# Minibinder variants against a YgjP-like metallopeptidase

The target is a bacterial YgjP-like metallopeptidase domain-containing protein.

Target sequence: MLKQIDLNQNKVDYTLKVSKRSRRLRLAVYCDGQLVVTAPRFMSLHYVEAFILQKAQWILSRIDYFKKFPGKALGRLTKKDYFEHKAPALMLVQTRIAHFNQFYNVKINRISIKNQKTRWGSCSKKGNLNFNYKIVLMPTEMADYIIVHELCHLIEFNHSRNFWVLVARTIPSHLKIRRELRKGNFKII

Starting minibinder: MESEWERFLRALMNREPPKFEQDYEFTDADIAELERVKASGDPEAMRQFGDADEESNERRRRQ

The two are predicted to dock like this:
């Protein structure tokens, strides 16, 4: 059922779905900017609208995030997305490495962009750095952590205490970011 | 509990379209209170619902 609501003086269209006996209310913002609200059958429309209004800032900020999103990924990501984003990803990584290497001063042999299924980044013993092209699709803070993580492997090959001290020099929030990345079932470490 | 960003990043790695989700689950007590209020017919009491991430409830929203 299509509905409209005013969120902080912005008119937002949303699809209302009513769940049978689910006890969950769900707000979902899709990459095309659509808002879908799934509500339990026991909630009146007025209670649903009040909840949406309470989350107005979150809804609007996530819609705005997708307005700046470099791809319209309405379906599965394909090799076309890899080829489209490979050059921007390389530019991002090279720019951020130039910034961070001022602090680490390590020798990098090669930087490559990959389309890997399970890893955000990797480092070889020869100083070859690899990054998933999807790094360009994530928040800058997370991308920077992945880049610094691989740079620090050129100094400390294992995940020792010294390794994390090096990471913390430029990414003091690394524990928070590690937690979010770890729960996504993808390991950099 | 998995954060919205963890779900976003997992979708990207699995080559799925990313999305942001927030869930709120009503407890048995919340549901029982809503059922009791519904049976009473008191409109003011029906304003209350679960508010897992708020400071106080939004009971002022009228139906």
């Amino acid at each position: 059922m299509l509905k409209q609501i005013d969120l902080n003086q912005n008119k937002v269209d949303y699809t209302l779905k009513v769940s049978k006996r689910s006890r969950r209310l769900r707000l979902a913002v899709y990459c095309d900017g659509q808002l879908v609200v799934t509500a339990p059958r026991f909630m009146s429309l007025h209670y649903v609208e009040a909840f949406i209004l309470q989350k107005a800032q979150w809804i609007l900020s996530r819609i705005d995030y997708f307005k700046k999103f470099p791809g319209k990924a309405l379906g599965r990501l394909t090799k076309k997305d890899y080829f489209e984003h490979k050059a921007p990803a390389l530019m991002l990584v090279q720019t951020r490495i130039a910034h961070f290497n001022q602090f680490y001063n390590v020798k990098i042999n090669r930087i490559s962009i990959k389309n890997q299924k399970t890893r955000w980044g990797s480092c070889s013993k020869k100083g070859n750095l690899n990054f998933n092209y999807k790094i360009v699709l994530m928040p800058t803070e997370m991308a920077d952590y992945i880049i610094v993580h691989e740079l620090c492997h050129l100094i400390e090959f294992n995940h020792s205490r010294n390794f994390w001290v090096l990471v913390a020099r430029t990414i003091p929030s690394h524990l928070k970011i590690r937690r979010e990345l770890r729960k996504g079932n993808f390991k950099i470490i | 509990m998995e954060s919205e960003w963890e779900r976003f990043l997992r979708a990207l790695m699995n080559r799925e379209p990313p999305k942001f989700e927030q869930d709120y689950e009503f407890t048995d007590a919340d549901i029982a209170e809503l059922e009791r209020v519904k049976a009473s017919g008191d409109p003011e009491a029906m304003r209350q619902f679960g508010d897992a991430d708020e400071e106080s409830n939004e009971r002022r929203r009228r139906q």

All structures and binding changes here come from computational modeling, not from measurement.

## 1. E4→R/L12→M

The modeling suggests that E4→R/L12→M greatly loosens binding relative to the parent sequence, here the starting design. In the binder's first helix, E4 hydrogen-bonds to target W58 and forms a salt bridge with R62, while L12 touches target K134 and L137. Arginine at position 4 would plausibly repel target R62, but the variant cannot be placed reliably, so the cause remains uncertain.

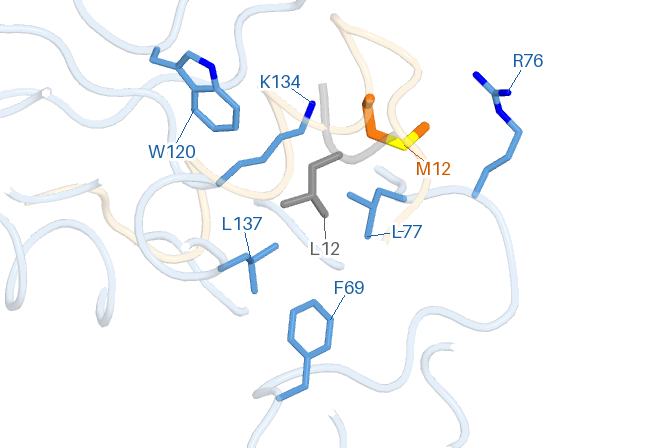
L12→M overlaid on the parent's pose near target W120, K134 and L137, with the old side chain gray, the new one orange and target residues blue. In every panel, a dashed line is a polar contact in that particular model; the text follows the consensus of the predictions, so the two can differ.

## 2. E21→P/Q63→R

The binder bearing E21→P/Q63→R is predicted to engage the target far less tightly than the parent sequence does. Binder E21 rests on target A28, between two residues that pair backbone to backbone with a target strand. The binder's terminal Q63 has no lasting contact. Proline probably distorts the paired strand, although no dependable model of this complex is available to confirm it.

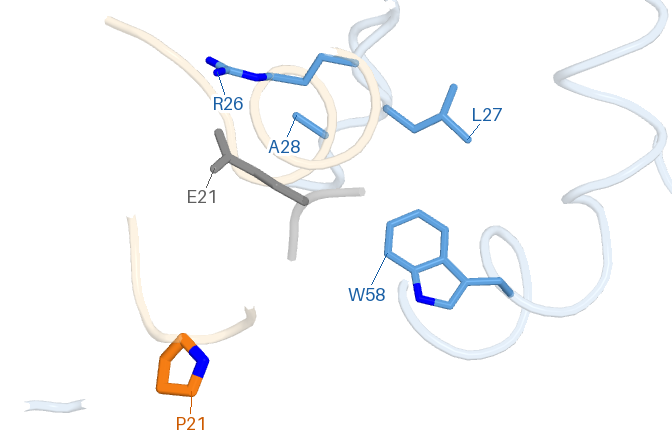
E21→P overlaid on the parent's pose, beside target R26, L27 and A28.

## 3. E6→A/G50→F

The E6→A/G50→F variant is expected to bind more strongly than the parent sequence, and it becomes the new parent. G50, in the binder's third helix, has no stable partner. F50 lies against target Y47, A50 and F51, and adds a backbone hydrogen bond to Q54. Binder A6 keeps the contact with target K183 but loses E180. Covering a hydrophobic patch with an aromatic ring is the likelier benefit, though neither mutation is tested alone.

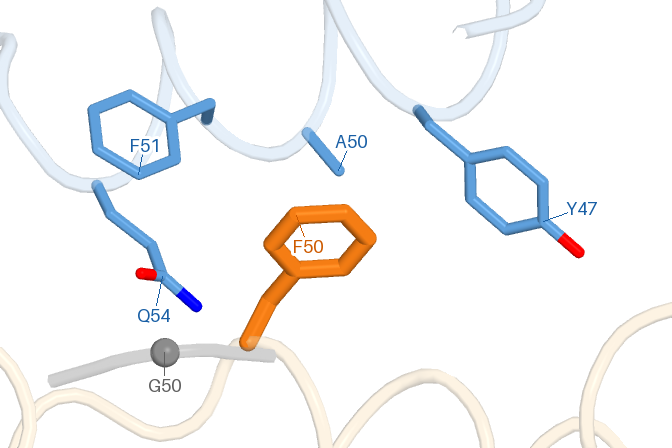
G50→F among target Y47, A50, F51 and Q54, with the old binder overlaid on the new pose.

## 4. F8→E/L34→I

In the model, the F8→E/L34→I variant looks like a worse binder than the parent sequence. Binder F8 sits against target Y65 and F66, whereas E8 forms a salt bridge with target R182. The binder shifts, and its E4 loses target W58 and R62. Binder I34 touches target F42 and Y47 just as leucine does, so replacing the aromatic ring with a charge seems the more damaging change.

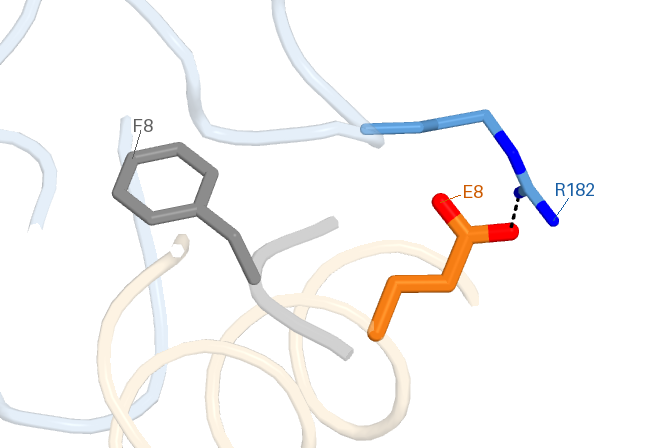
F8→E and target R182, with the old binder overlaid on the new pose.

## 5. R15→G/D53→L

The modeled complex suggests that R15→G/D53→L greatly tightens binding relative to the parent sequence, and both mutations are carried forward. R15, in the loop after the binder's first helix, holds a positive charge near target K134. Glycine removes that charge and makes a backbone-to-backbone hydrogen bond with target L77. Nearby, binder L12 gains contact with target W120.

Less repulsion and a more flexible backbone could both help. Binder position 53 has no persistent target contact as either residue, but an indirect contribution cannot be excluded.

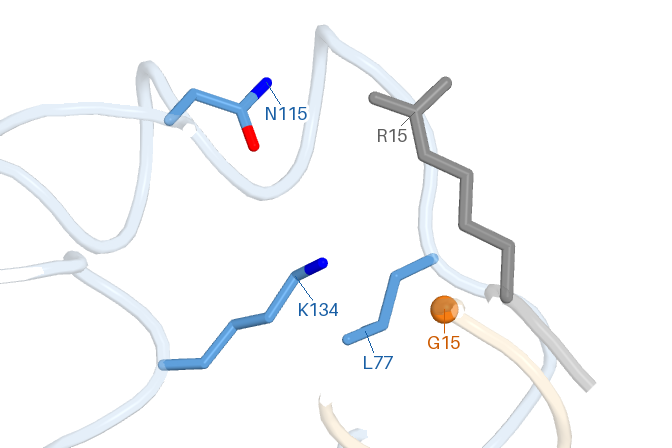
R15→G with target L77, N115 and K134.

## 6. P17→Q/F50→N

The binder bearing P17→Q/F50→N is computed to hold the target less tightly than the parent sequence does. In the binder's loop, P17 lies along target G75 and R76, while Q17 touches target C31 instead. Binder N50 hydrogen-bonds to target Y47 and Q54 but gives up the ring's contacts with M43 and A50. The new polar bonds may not repay the lost hydrophobic cover, and the loop change may also cost something.

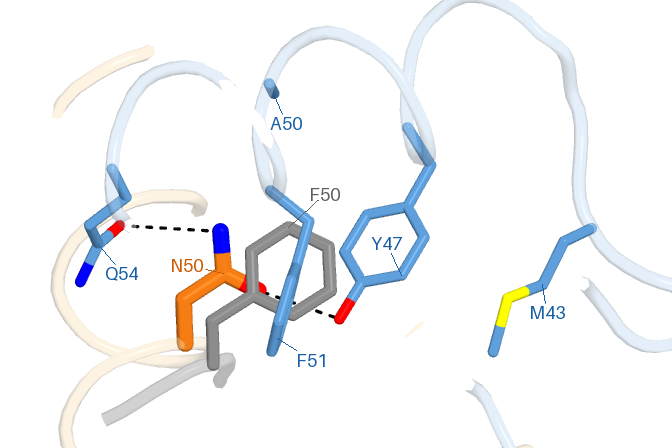
F50→N beside target M43, Y47, A50, F51 and Q54.

## 7. S3→N/K19→Y

The S3→N/K19→Y variant is expected to bind on par with the parent sequence, which stays in place. Binder S3 hydrogen-bonds to target E180, which N3 only grazes. On the binder's strand, lysine and tyrosine at position 19 both lean on target Y30. Unless the two effects cancel, neither the serine's hydrogen bond nor the lysine's charge seems to matter much.

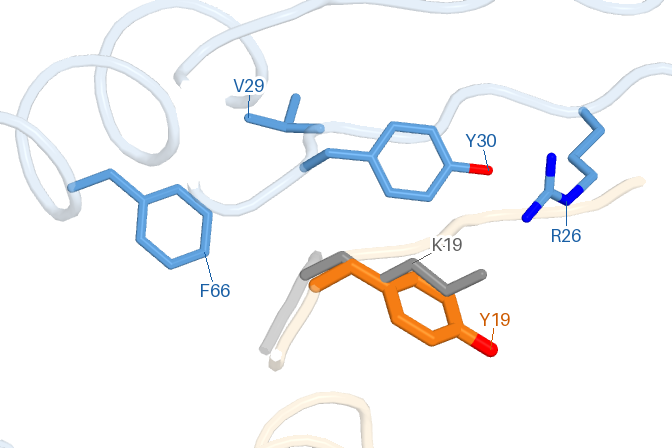
K19→Y near target V29 and Y30.

## 8. E4→K/L9→P

The E4→K/L9→P variant is predicted to be a worse binder than the parent sequence. Binder K4 loses the glutamate's links to target W58 and R62. Binder L9 nestles among target W120, M138, M142 and L181, whereas P9 merely brushes target R182, and the pose shifts. Both mutations are plausible causes: one reverses a paired charge, and the other puts a helix breaker in place of a hydrophobic anchor.

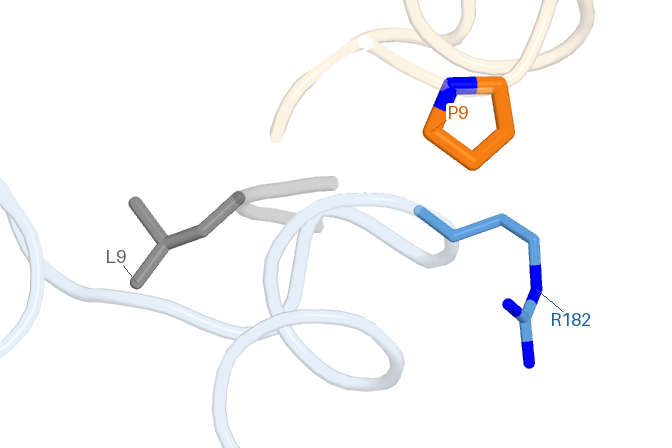
L9→P and target R182, with the old binder overlaid on the new pose.

## 9. K19→M/E21→I

The modeled complex suggests that K19→M/E21→I tightens binding, and this variant replaces the parent sequence. Binder M19 keeps the contact with target Y30. Binder I21 gives up the glutamate's salt bridge with target R26 and instead rests against both R26 and A28. Isoleucine is β-branched, favors strands and offers a nonpolar surface, which may outweigh the lost charge pair. The methionine's share cannot be separated here.

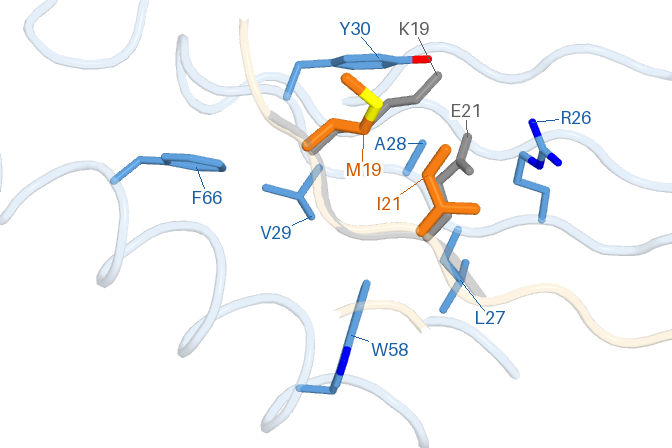
E21→I and K19→M along target R26 through Y30.

## 10. L34→I/F50→L

The binder bearing L34→I/F50→L is modeled as engaging the target less tightly than the parent sequence does. In the binder's second helix, I34 keeps target Y47 but trades F42 for M43. Binder L50 still reaches target A50 and F51, but no longer M43 or Y47. Leucine may be too small to span this patch, although L34→I also appears in variant 4 and could share the blame.

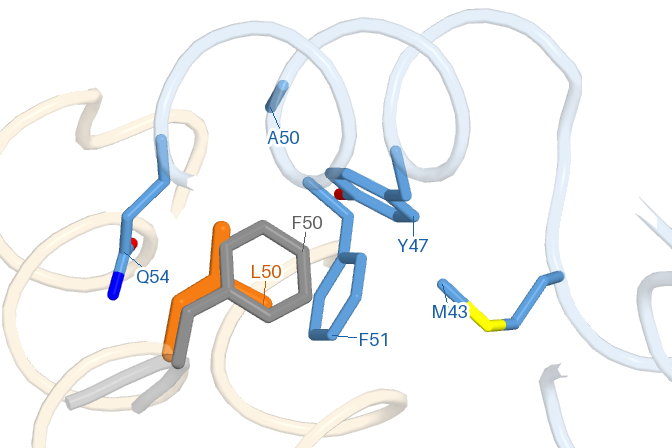
F50→L with target M43, Y47, A50 and F51.

## 11. R10→P/L12→V

The R10→P/L12→V variant is expected to bind far more weakly than the parent sequence. Binder R10 has no regular partner, and P10 scarcely reaches target K183. Binder V12 touches target L74 instead of W120 and L137. Further along the chain, binder E4 loses target W58, and binder S3 loses target E180. Proline probably disturbs the first helix even from a position outside the interface, and the shorter valine may add to the loss.

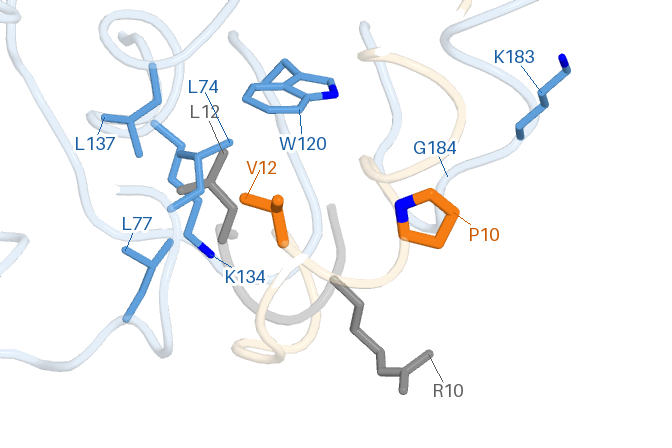
L12→V and R10→P with target L74, W120, L137 and K183.

## 12. F8→I/G15→I

In the prediction, the F8→I/G15→I variant looks like a much worse binder than the parent sequence. Binder position 8 leaves target Y65 and F66 for P139. Binder I15 loses the backbone bond to target L77 and only skims N185, while binder E4 parts from target W58 and R62. As in variant 4, losing the F8 ring may dislodge the helix, and a branched residue may not fit the loop shape that glycine allows.

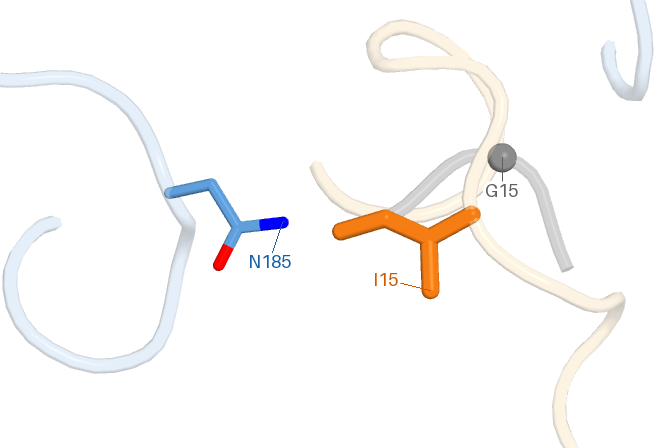
G15→I and target N185, with the old binder overlaid on the new pose.

## 13. P17→A/D23→E

The modeled complex suggests that P17→A/D23→E leaves binding about unchanged, so the parent sequence is retained. Binder A17 keeps target G75 but loses R76, and neighboring P18 loses its backbone bond to target C31. Binder D23 forms a salt bridge with target R26, while the longer E23 pairs with both R24 and R26. A gain on the strand may offset a loss in the loop, or both may be minor.

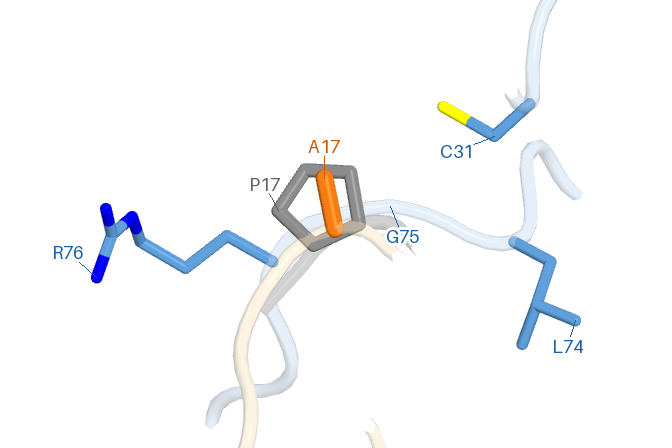
P17→A near target C31, L74, G75 and R76.

## 14. M46→W/F50→I

The binder bearing M46→W/F50→I is predicted to grip the target less tightly than the parent sequence does. Binder W46 touches target Y47 and A50, as methionine does. Binder I50 contacts target F51 and Q54 but loses M43, Y47 and A50. Asparagine, leucine and isoleucine at position 50 all accompany weaker predicted binding, which points to the value of the broad ring, though each comes with a second mutation.

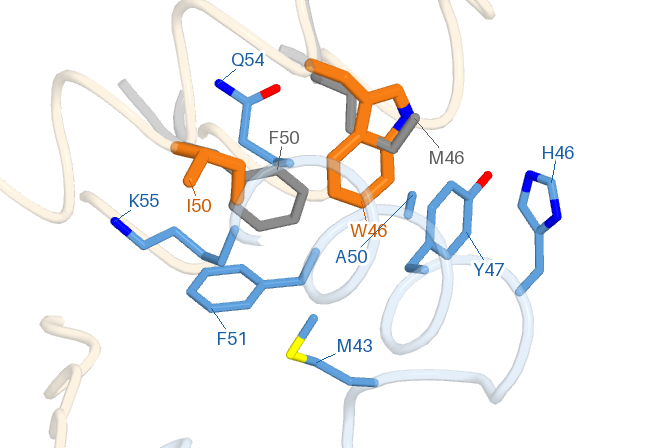
F50→I and M46→W beside target M43, Y47, A50, F51 and Q54.

## 15. M19→A/Y24→F

The M19→A/Y24→F variant is expected to bind about as well as the parent sequence, and it is not carried forward. Binder A19 still touches target Y30. Binder F24 retains the backbone bond to target L25 and the contacts with L25, L27 and F51, but loses the hydrogen bond to K55. The tyrosine hydroxyl appears dispensable, and the tolerance at position 19 hints that I21 matters more in variant 9.

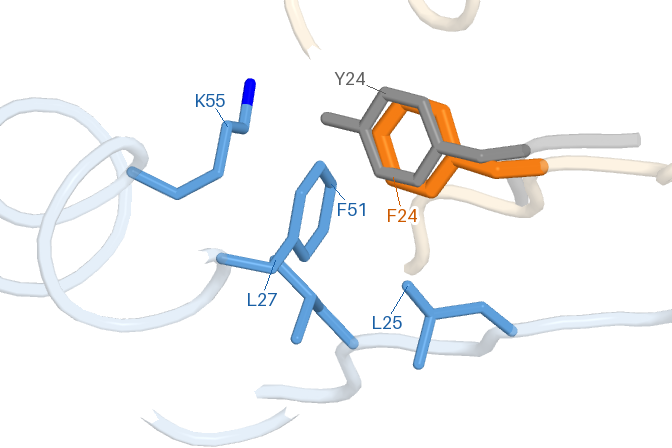
Y24→F with target L25, L27, F51 and K55.

## What the target wants from a binder

The best design is variant 9, which carries E6→A/R15→G/K19→M/E21→I/G50→F/D53→L and is predicted to bind far better than the start.

Final sequence: MESEWARFLRALMNGEPPMFIQDYEFTDADIAELERVKASGDPEAMRQFFDALEESNERRRRQ

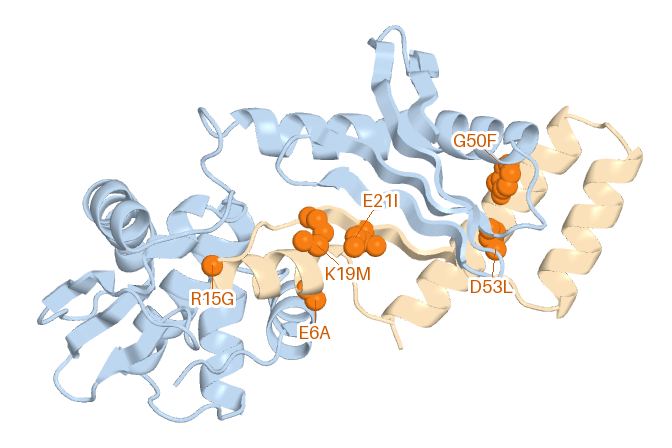
The whole final complex, with the target pale blue, the binder pale orange and side chains that differ from the start as orange spheres.

The predictions favor an intact first helix in the binder, with acidic E4 beside target W58 and R62, aromatic F8 on target Y65 and F66, and leucines 9 and 12 around target W120. In the following loop, they favor glycine at position 15, bonded to the backbone of target L77.

They also favor a binder strand that pairs through F20, Q22 and Y24 with target V29, L27 and L25, carrying isoleucine at 21 and either acidic residue at 23. In the third helix, phenylalanine at 50 best covers target M43, Y47, A50 and F51. Binder position 19 accepts varied side chains, and position 24 accepts tyrosine or phenylalanine.

The predictions argue against proline in the first helix or the strand, positive charge at binder position 4, bulk at 15, and loss of the rings at 8 and 50. Because the mutations come in pairs, these preferences for single positions remain inferences.